# Mutating a nanobody against the FDX-ACB domain of phenylalanine-tRNA ligase

The surface this nanobody covers is mostly beta strand, with acidic side chains set among aromatic rings and small residues, and helices at its margins. It belongs to the FDX-ACB domain of the phenylalanine-tRNA ligase beta subunit from Corynebacterium efficiens.

Target sequence: SAFPALHQDIALVVDETVPAEQVRAVVEEGAGELVETVELFDVYRSEQLGEGKKSLAFSLLFRAPDRTLTDEEANVARLAAAELAKERLGAEMR

Starting nanobody: EVQLVESGGGVVQPGGSLRLSCAASGFTISDFVMYWYRQAAGIERELIARITPSGSTDYVDSVKGRFTISRDNSENTMYLQMNSLRAEDTGLYYCAALDMGGLLDGDGMYWGQGTLVTVSS

In silico complex, binder last:
Amino acid sequence: SAFPALHQDIALVVDETVPAEQVRAVVEEGAGELVETVELFDVYRSEQLGEGKKSLAFSLLFRAPDRTLTDEEANVARLAAAELAKERLGAEMR
Amino acid sequence: EVQLVESGGGVVQPGGSLRLSCAASGFTISDFVMYWYRQAAGIERELIARITPSGSTDYVDSVKGRFTISRDNSENTMYLQMNSLRAEDTGLYYCAALDMGGLLDGDGMYWGQGTLVTVSS
Repeated sequence: SAFPALHQDIALVVDETVPAEQVRAVVEEGAGELVETVELFDVYRSEQLGEGKKSLAFSLLFRAPDRTLTDEEANVARLAAAELAKERLGAEMR
Repeated sequence: EVQLVESGGGVVQPGGSLRLSCAASGFTISDFVMYWYRQAAGIERELIARITPSGSTDYVDSVKGRFTISRDNSENTMYLQMNSLRAEDTGLYYCAALDMGGLLDGDGMYWGQGTLVTVSS
């Protein structure tokens, strides 16, 4: 596409036992047609998260083939991804 | 109250250097992904560098080798060292933070007000 991409990051807290690749796939599904890539770039653990929890940070790159996306359009997709991850995997966006 | 306050911007000649600072309050920066973004006139903000709680760094290609993101956890301050500045580096530079742990109420991303960098002869 000749149109620029928009970048947004998201952090999701899940149980330690949930594989990161499973979360990535659900985020990709929930983000919908505008998402081009979803990449895990960090894993965070602390006592403050609680026992058996981890926080996963993903980079989402959004692009449309026929227009320049707005920040709002990308944010709607990001929130939809978080909602699906919550439904499927118990992930919490914090 | 969460605050991110950028400083260190100014006017500099091509080839020069600047060091930007981002002083954080209301949270501990070592628990957050910390970012520098820049915005040139008429275009969307561009992520230029980030540093994770683990200390992993990432840069956009146009600044690799010239810019260095770092942090001082004891001062709760992040930095951007900018060397070999070019005219295309001109823009408003924003500090931002992503809450990895749900430590604050909100949507997870927090922004500073920006500090202006102008590279001109």

Every structure and binding outcome here comes from computation rather than experiment. Numbering is sequential along each chain and follows no antibody scheme.

The nanobody starts with all three binding loops engaged. CDR1 and CDR2 cover target Asp9, Phe41 and Tyr44, CDR2 also meets target Asp42, and CDR3 reaches target Ala11, Gln48 and Ser55. Mutations are always in the binder, and each design is built from and compared with the template, the best design so far.

## Ser54Lys/Gly101Leu

In the Ser54Lys/Gly101Leu mutant, predicted binding is enhanced. In CDR2, Lys54 replaces serine's hydrogen bond to target Asp42 with a salt bridge and bonds to the backbone of target Val43. In CDR3, Leu101 rests against target Tyr44, Gln48 and Leu49, where glycine offered little contact. Framework Arg45 also pairs with target Asp71. Charge pairing or added packing could explain the gain, and both mutations enter the template.

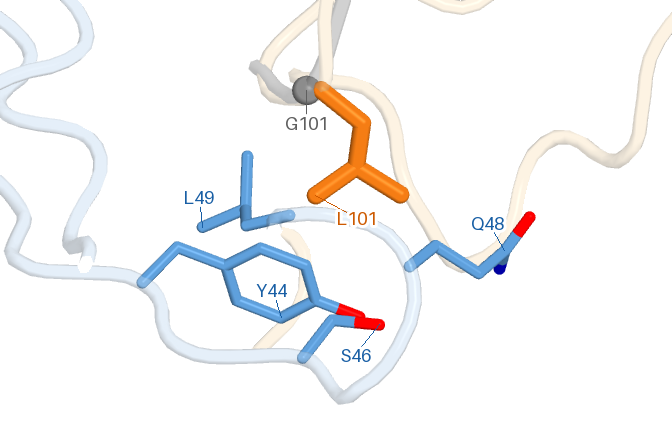
Gly101Leu, with the old residue in gray, the new in orange, and target Tyr44, Ser46, Gln48 and Leu49 in blue. Only one of the repeated predictions is pictured each time, with dashes for its possible hydrogen bonds; some don't hold up in repeat predictions, and the text doesn't count them.

## Asp31Val/Pro53Val/Met100Phe/Gly108Glu

The predicted effect of Asp31Val/Pro53Val/Met100Phe/Gly108Glu on affinity is severely detrimental. In the template, binder residues 31, 53 and 100 all contact target Tyr44, while Gly108 grazes target Arg94. Changing three neighbors of one ring may be too disruptive, but the mutant cannot be placed reliably, so the cause stays open.

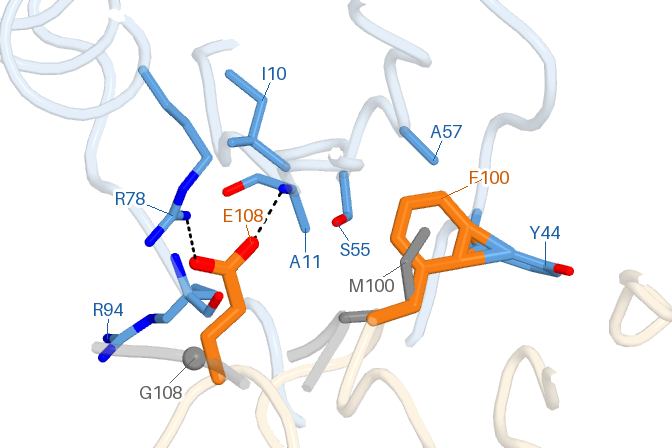
Met100Phe and Gly108Glu with target residues including Tyr44, Arg78 and Arg94.

## Leu98Phe/Leu101Gly

Versus the template, Leu98Phe/Leu101Gly is predicted to be about as good a binder. In CDR3, Phe98 covers target Asp9, Ile10 and Ala11, as leucine did. Gly101 gives up side-chain packing but makes a backbone hydrogen bond to target Ser46. Some polar contacts disappear elsewhere, including the bond from binder Asp31 to target Tyr44. Gains and losses may cancel, and the template stays.

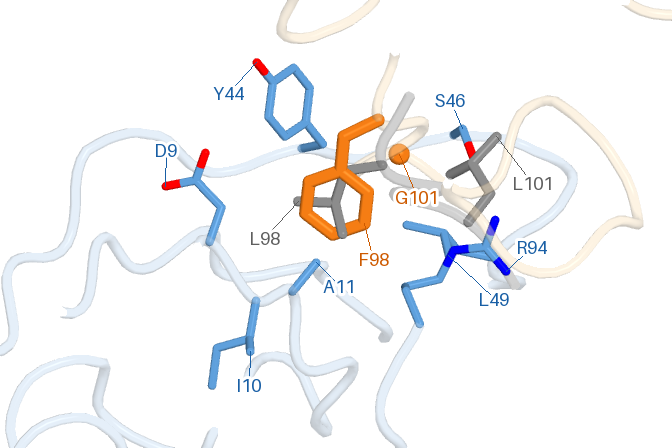
Leu98Phe and Leu101Gly with target Asp9, Ile10, Ala11, Tyr44 and Ser46.

## Leu104Thr

Predicted binding with Leu104Thr holds. Either side chain at this CDR3 position only brushes target Arg94, which probably explains why a smaller, more polar residue matters little. The mutation is not kept.

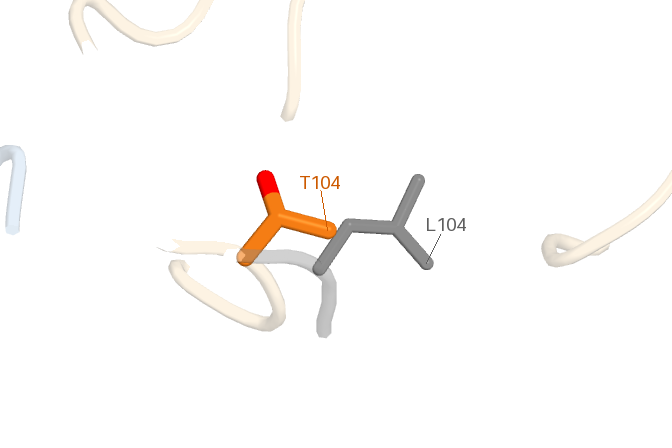
Leu104Thr, with no target residue near enough to be drawn.

## Met100Phe/Asp107Ser

For Met100Phe/Asp107Ser, computed affinity is far lower than the template's. Binder Met100 lies against target Tyr44, Ser55 and Ala57, with a backbone hydrogen bond to Ser55. Phe100 loses that bond and meets target Tyr44, Leu49 and Arg94, suggesting that a rigid ring fits the original site poorly. Ser107, also in CDR3, gives up a salt bridge to target Arg78, so either mutation could be responsible.

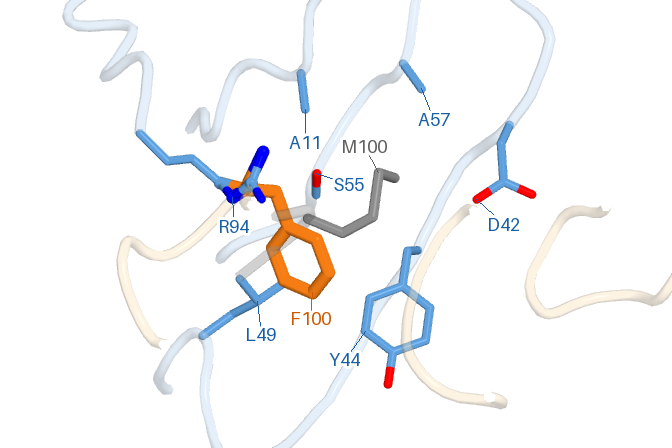
Met100Phe among target Tyr44, Leu49, Ser55, Ala57 and Arg94.

## Leu98Asn/Gly102Tyr

In the Leu98Asn/Gly102Tyr mutant, modelled binding is greatly diminished. Polar Asn98 loses leucine's packing along target residues 9 to 11. Tyr102, replacing a glycine with almost no contact, lies against target Ala11, Val13, Leu49 and Arg94 and bonds to the target backbone. These additions apparently cannot offset losses at position 98 and elsewhere, including binder Thr52's contact with target Asp42.

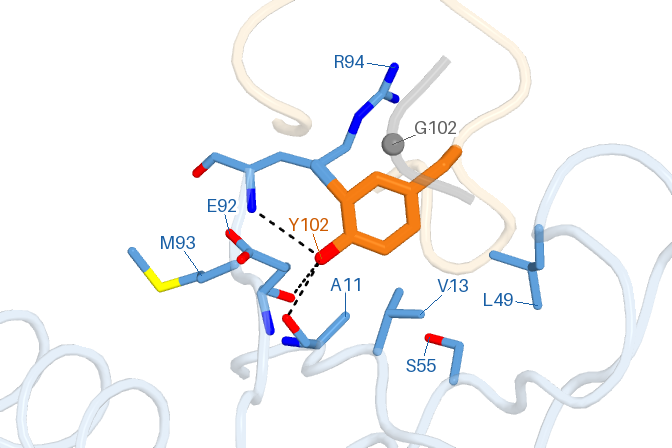
Gly102Tyr with target Ala11, Val13, Leu49, Glu92 and Arg94.

## Ser30Met/Arg50Leu

The expected effect of Ser30Met/Arg50Leu on affinity is strongly detrimental, and no dependable complex emerges. Ser30 in CDR1 hardly reaches the target, but Arg50 in CDR2 forms a salt bridge with target Asp9, leans on Phe41 and hydrogen-bonds to Ser59. Leucine can supply neither polar interaction, making it the likelier cause, although it is not tested alone.

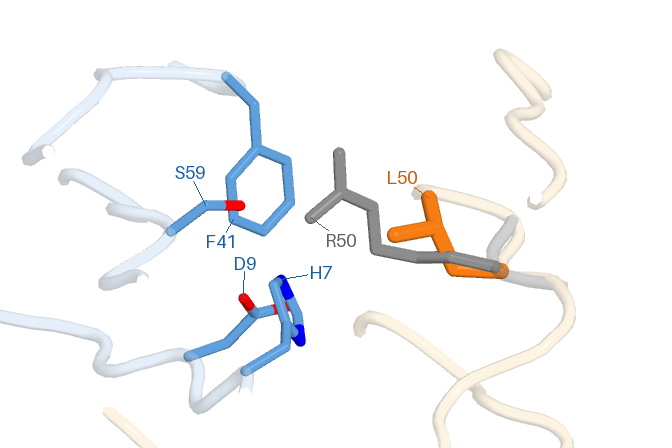
Arg50Leu, laid onto the template's pose, with target His7, Asp9, Phe41 and Ser59.

## Pro53Thr

Versus the template, Pro53Thr is predicted to be the stronger binder. Proline at this CDR2 position simply rests on target Tyr44. Threonine keeps that contact and hydrogen-bonds to target Asp42 through both backbone and side chain. Proline has neither an amide hydrogen nor a hydroxyl to offer a carboxylate, so the new donors plausibly explain the gain. Thr53 joins Lys54 and Leu101 in the template.

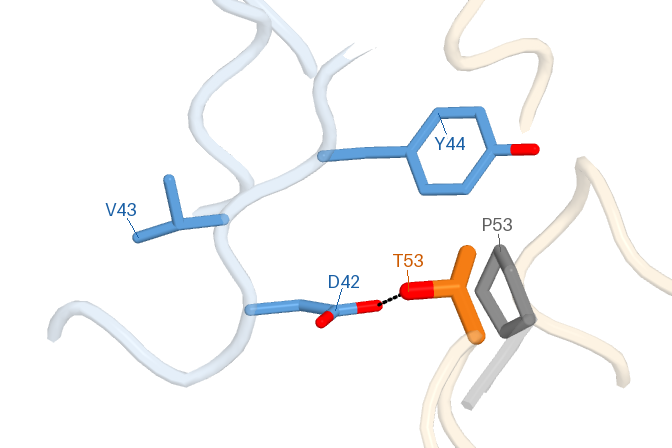
Pro53Thr beside target Asp42, Val43 and Tyr44.

## Leu98Arg

Predicted binding with Leu98Arg worsens sharply. Binder Arg98 bonds to the backbone of target Asp9 and Arg94, but loses leucine's packing on Ile10 and Ala11 and brings positive charge near target Arg78. Binder Asp31 also lets go of target Tyr44. In this template, lost packing and repulsion may outweigh the new bonds.

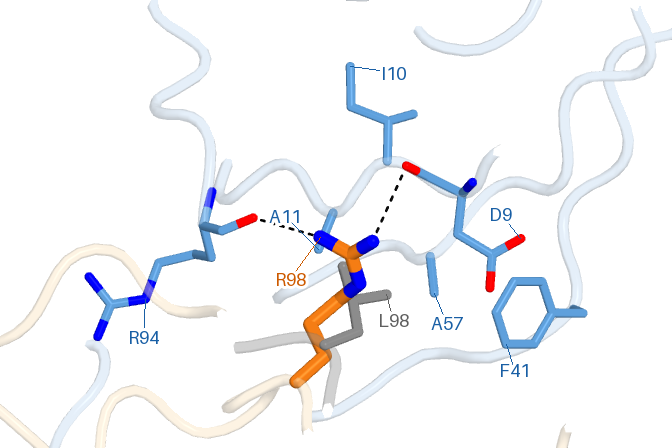
Leu98Arg with target Asp9, Ile10, Ala11 and Arg94.

## Thr53Pro/Lys54Ser/Asp58Asn/Leu101Gly

For Thr53Pro/Lys54Ser/Asp58Asn/Leu101Gly, computed affinity is lower than the template's. This design undoes all three retained mutations and alters CDR2 position 58, which has no stable target contact before or after. The hydrogen bonds and salt bridge from positions 53 and 54 to target Asp42 disappear, as does Leu101's packing. Together these losses probably explain the decline.

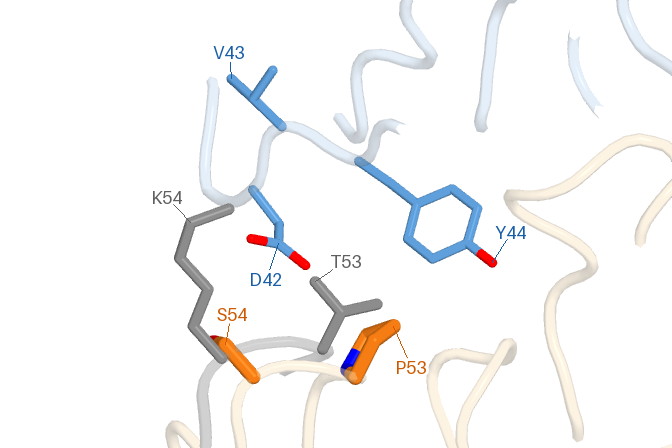
Thr53Pro and Lys54Ser beside target Asp42, Val43 and Tyr44.

## Thr52Ser/Leu98Arg/Met100Ile/Leu101Gly

In the Thr52Ser/Leu98Arg/Met100Ile/Leu101Gly mutant, predicted binding is enhanced. Ser52 keeps contact with target Asp42 but leaves Phe41. Branched Ile100 retains the backbone bond to target Ser55 and the packing on Asp42 and Tyr44, while trading packing on Ser55 and Ala57 for Ala11. Arg98 again sits near target Arg78, Gly101 sheds leucine's contacts, and binder Asp107 loses its salt bridge.

The contacts do not readily explain the gain, and no single mutation can take credit. Since Leu98Arg alone fares badly, its surroundings appear to matter. All four mutations enter the template.

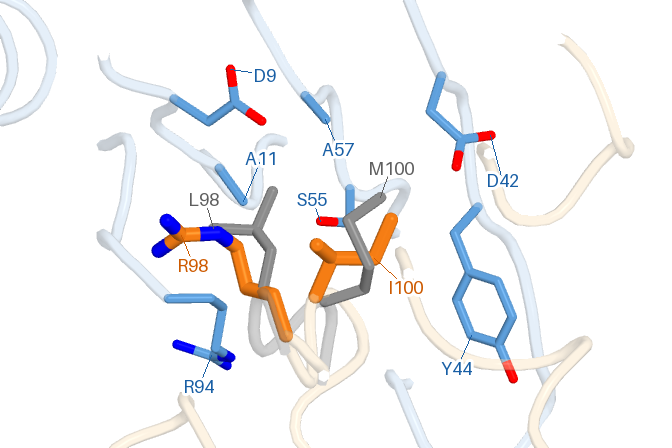
Met100Ile and Leu98Arg with target Asp9, Ala11, Asp42, Tyr44 and Ser55.

## Asp31Trp

The predicted effect of Asp31Trp on affinity is highly detrimental. Tryptophan in CDR1 still touches target Tyr44 but lacks aspartate's hydrogen bond to it. Leu98Phe/Leu101Gly loses that bond without a net penalty, so the ring's bulk or the missing charge may also contribute.

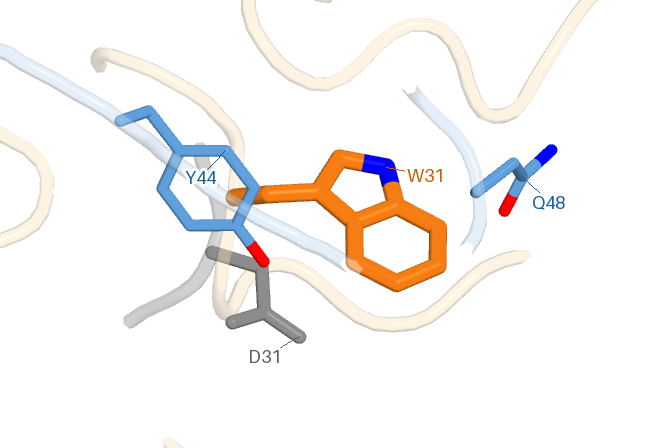
Asp31Trp with target Tyr44 and Gln48.

## Asp99Met

Versus the template, Asp99Met is expected to be a much weaker binder. Both residues only skim target Arg94, so direct contacts do not account for the drop. Binder Leu103 loses its hold on target Gln48, hinting that Asp99 helps shape CDR3.

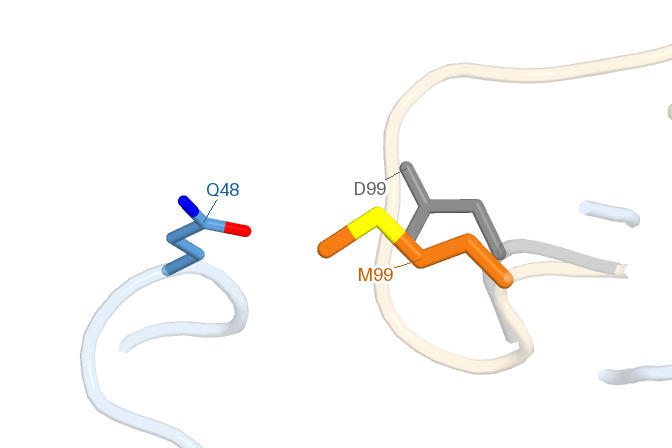
Asp99Met with target Gln48.

## Asp31Ala/Ser52Thr/Lys54Phe/Gly101Ala

Modelled binding with Asp31Ala/Ser52Thr/Lys54Phe/Gly101Ala worsens greatly. Thr52 regains target Phe41, Phe54 lies against target Asp42, and both alanines touch target Tyr44. However, position 31 loses its hydrogen bond to Tyr44, and position 54 its bond to the backbone of target Val43. Nonpolar contact seems a poor substitute along this strand, though the mutations' effects cannot be separated.

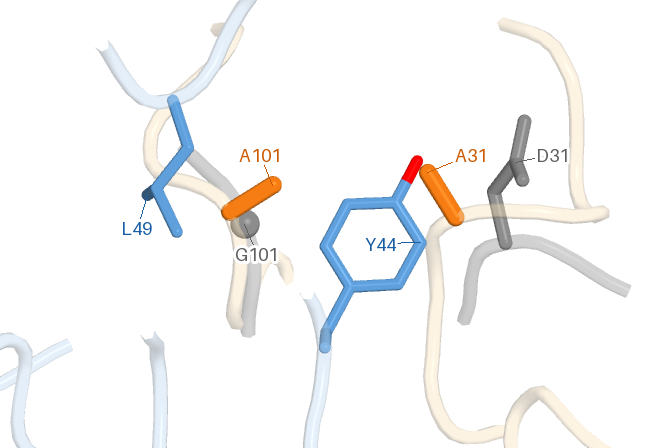
Gly101Ala and Asp31Ala with target Tyr44 and Leu49.

## Thr53Leu/Ile100Met

For Thr53Leu/Ile100Met, predicted affinity is far below the template's. Leu53 keeps the backbone bond to target Asp42 but has no hydroxyl for the side-chain bond. Met100 touches more of the target than isoleucine does, yet binder Asp31 and Lys54 lose their hydrogen bonds. Since methionine serves in earlier templates, leucine disturbing CDR2 is a plausible but unproven cause.

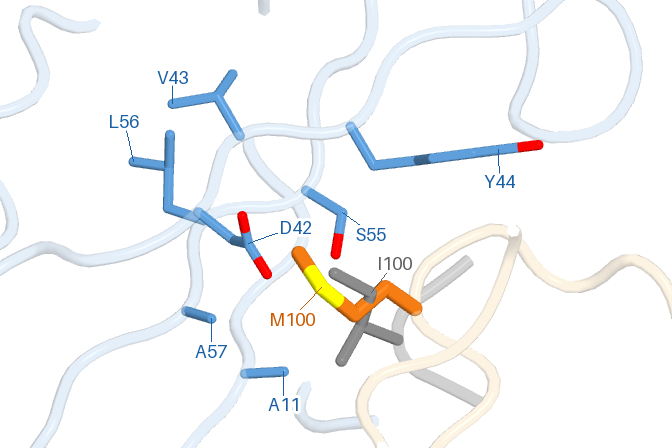
Ile100Met with target Ala11, Asp42, Tyr44, Ser55 and Ala57.

## Tyr35Asn/Thr53Phe/Ser56Thr/Gly102Lys

In the Tyr35Asn/Thr53Phe/Ser56Thr/Gly102Lys mutant, predicted binding is greatly diminished. Binder Ser56 and Gly102 are peripheral in the template, whereas Tyr35 and Thr53 hydrogen-bond to target Asp9 and Asp42, respectively. Removing both hydroxyls may be costly, but the mutant's placement is too uncertain to read new contacts.

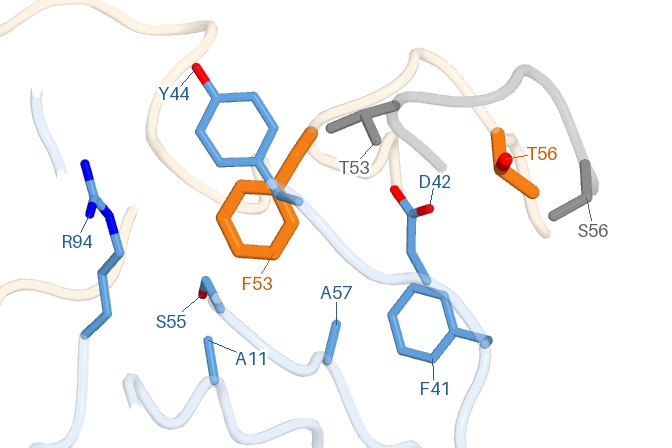
Thr53Phe and Ser56Thr with target residues including Phe41, Asp42 and Tyr44.

## Asp31Tyr/Tyr35Lys/Thr53Glu/Asp99Gln

The computed effect of Asp31Tyr/Tyr35Lys/Thr53Glu/Asp99Gln on affinity is severely detrimental. The design replaces hydrogen-bond partners of target Tyr44, Asp9 and Asp42, along with the aspartate that may shape CDR3. Binder Glu53 could also repel target Asp42, though without a trustworthy structure this remains conjecture.

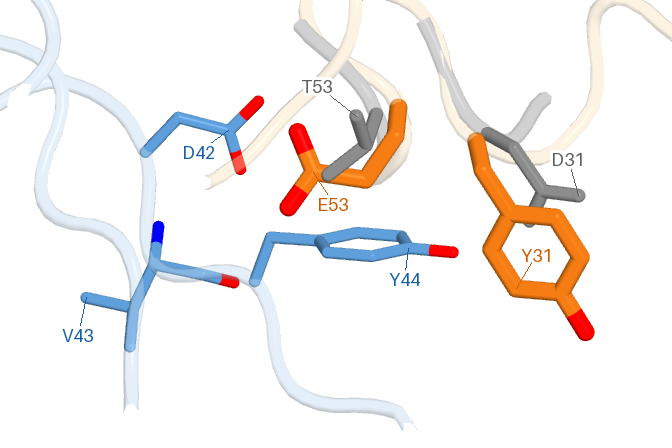
Thr53Glu and Asp31Tyr, laid onto the template's pose, with target Asp42, Val43 and Tyr44.

## Ser52Ala/Thr53Asn/Arg98Asn/Leu103Gln

Versus the template, Ser52Ala/Thr53Asn/Arg98Asn/Leu103Gln is predicted to be a far weaker binder. It alters two CDR2 residues facing target Asp42, plus the CDR3 residues resting on target Asp9 and Gln48. The prediction settles on no clear binding arrangement, so the loss cannot be traced to one change.

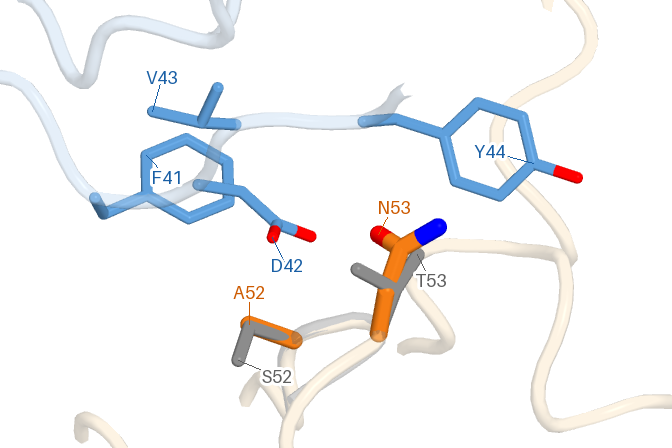
Thr53Asn and Ser52Ala, laid onto the template's pose, with target Phe41, Asp42, Val43 and Tyr44.

## Thr52Ser/Pro53Thr/Ser54Lys/Leu98Arg/Met100Ile

The best design overall is the template established by Thr52Ser/Leu98Arg/Met100Ile/Leu101Gly, which inherits Pro53Thr and Ser54Lys and restores the original Gly101. Its predicted binding is far better than the starting nanobody's, and its interface is modelled with confidence.

Final sequence: EVQLVESGGGVVQPGGSLRLSCAASGFTISDFVMYWYRQAAGIERELIARISTKGSTDYVDSVKGRFTISRDNSENTMYLQMNSLRAEDTGLYYCAARDIGGLLDGDGMYWGQGTLVTVSS

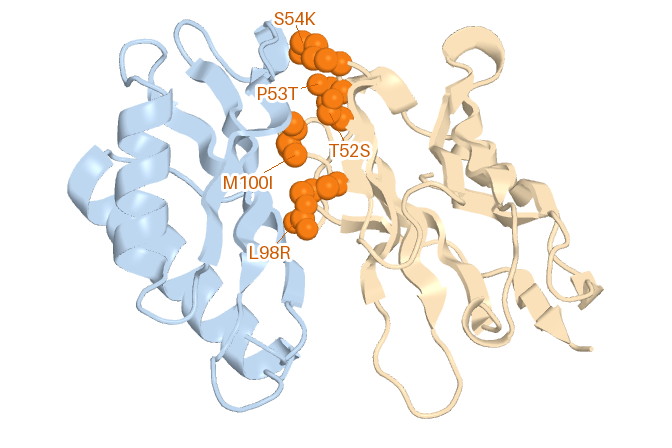
The final complex, with the target in pale blue, the binder in pale orange and side chains that differ from the start as orange spheres.

## What this target wants from a binder

The predictions favor polar partners for the target's two strand aspartates. At target Asp42, the clearest preference is binder Thr53, a small hydrogen-bond donor and the only mutation to help on its own. Beside it, Ser52 touches the same aspartate and Lys54 bonds to the backbone of target Val43. At target Asp9, every template keeps the hydroxyl of binder Tyr35 and the positive charge of Arg50.

Around target Tyr44, the favored designs combine a small hydrogen-bonding residue, binder Asp31, with a nonaromatic hydrophobic residue at 100 whose backbone bonds to target Ser55. Binder Val33 and Leu103 add packing on target Phe41 and Gln48. Positions 101 and 104 allow some variation, while Arg98 is favored only alongside its companion mutations.

The predictions argue against tryptophan at binder position 31 and methionine at 99, even though Asp99 scarcely meets the target. Less directly, because these changes come only in combinations, they disfavor phenylalanine at 100, larger residues at 53, and replacing Tyr35 or Arg50. Overall, they favor preserving the polar network over adding bulk for more contact.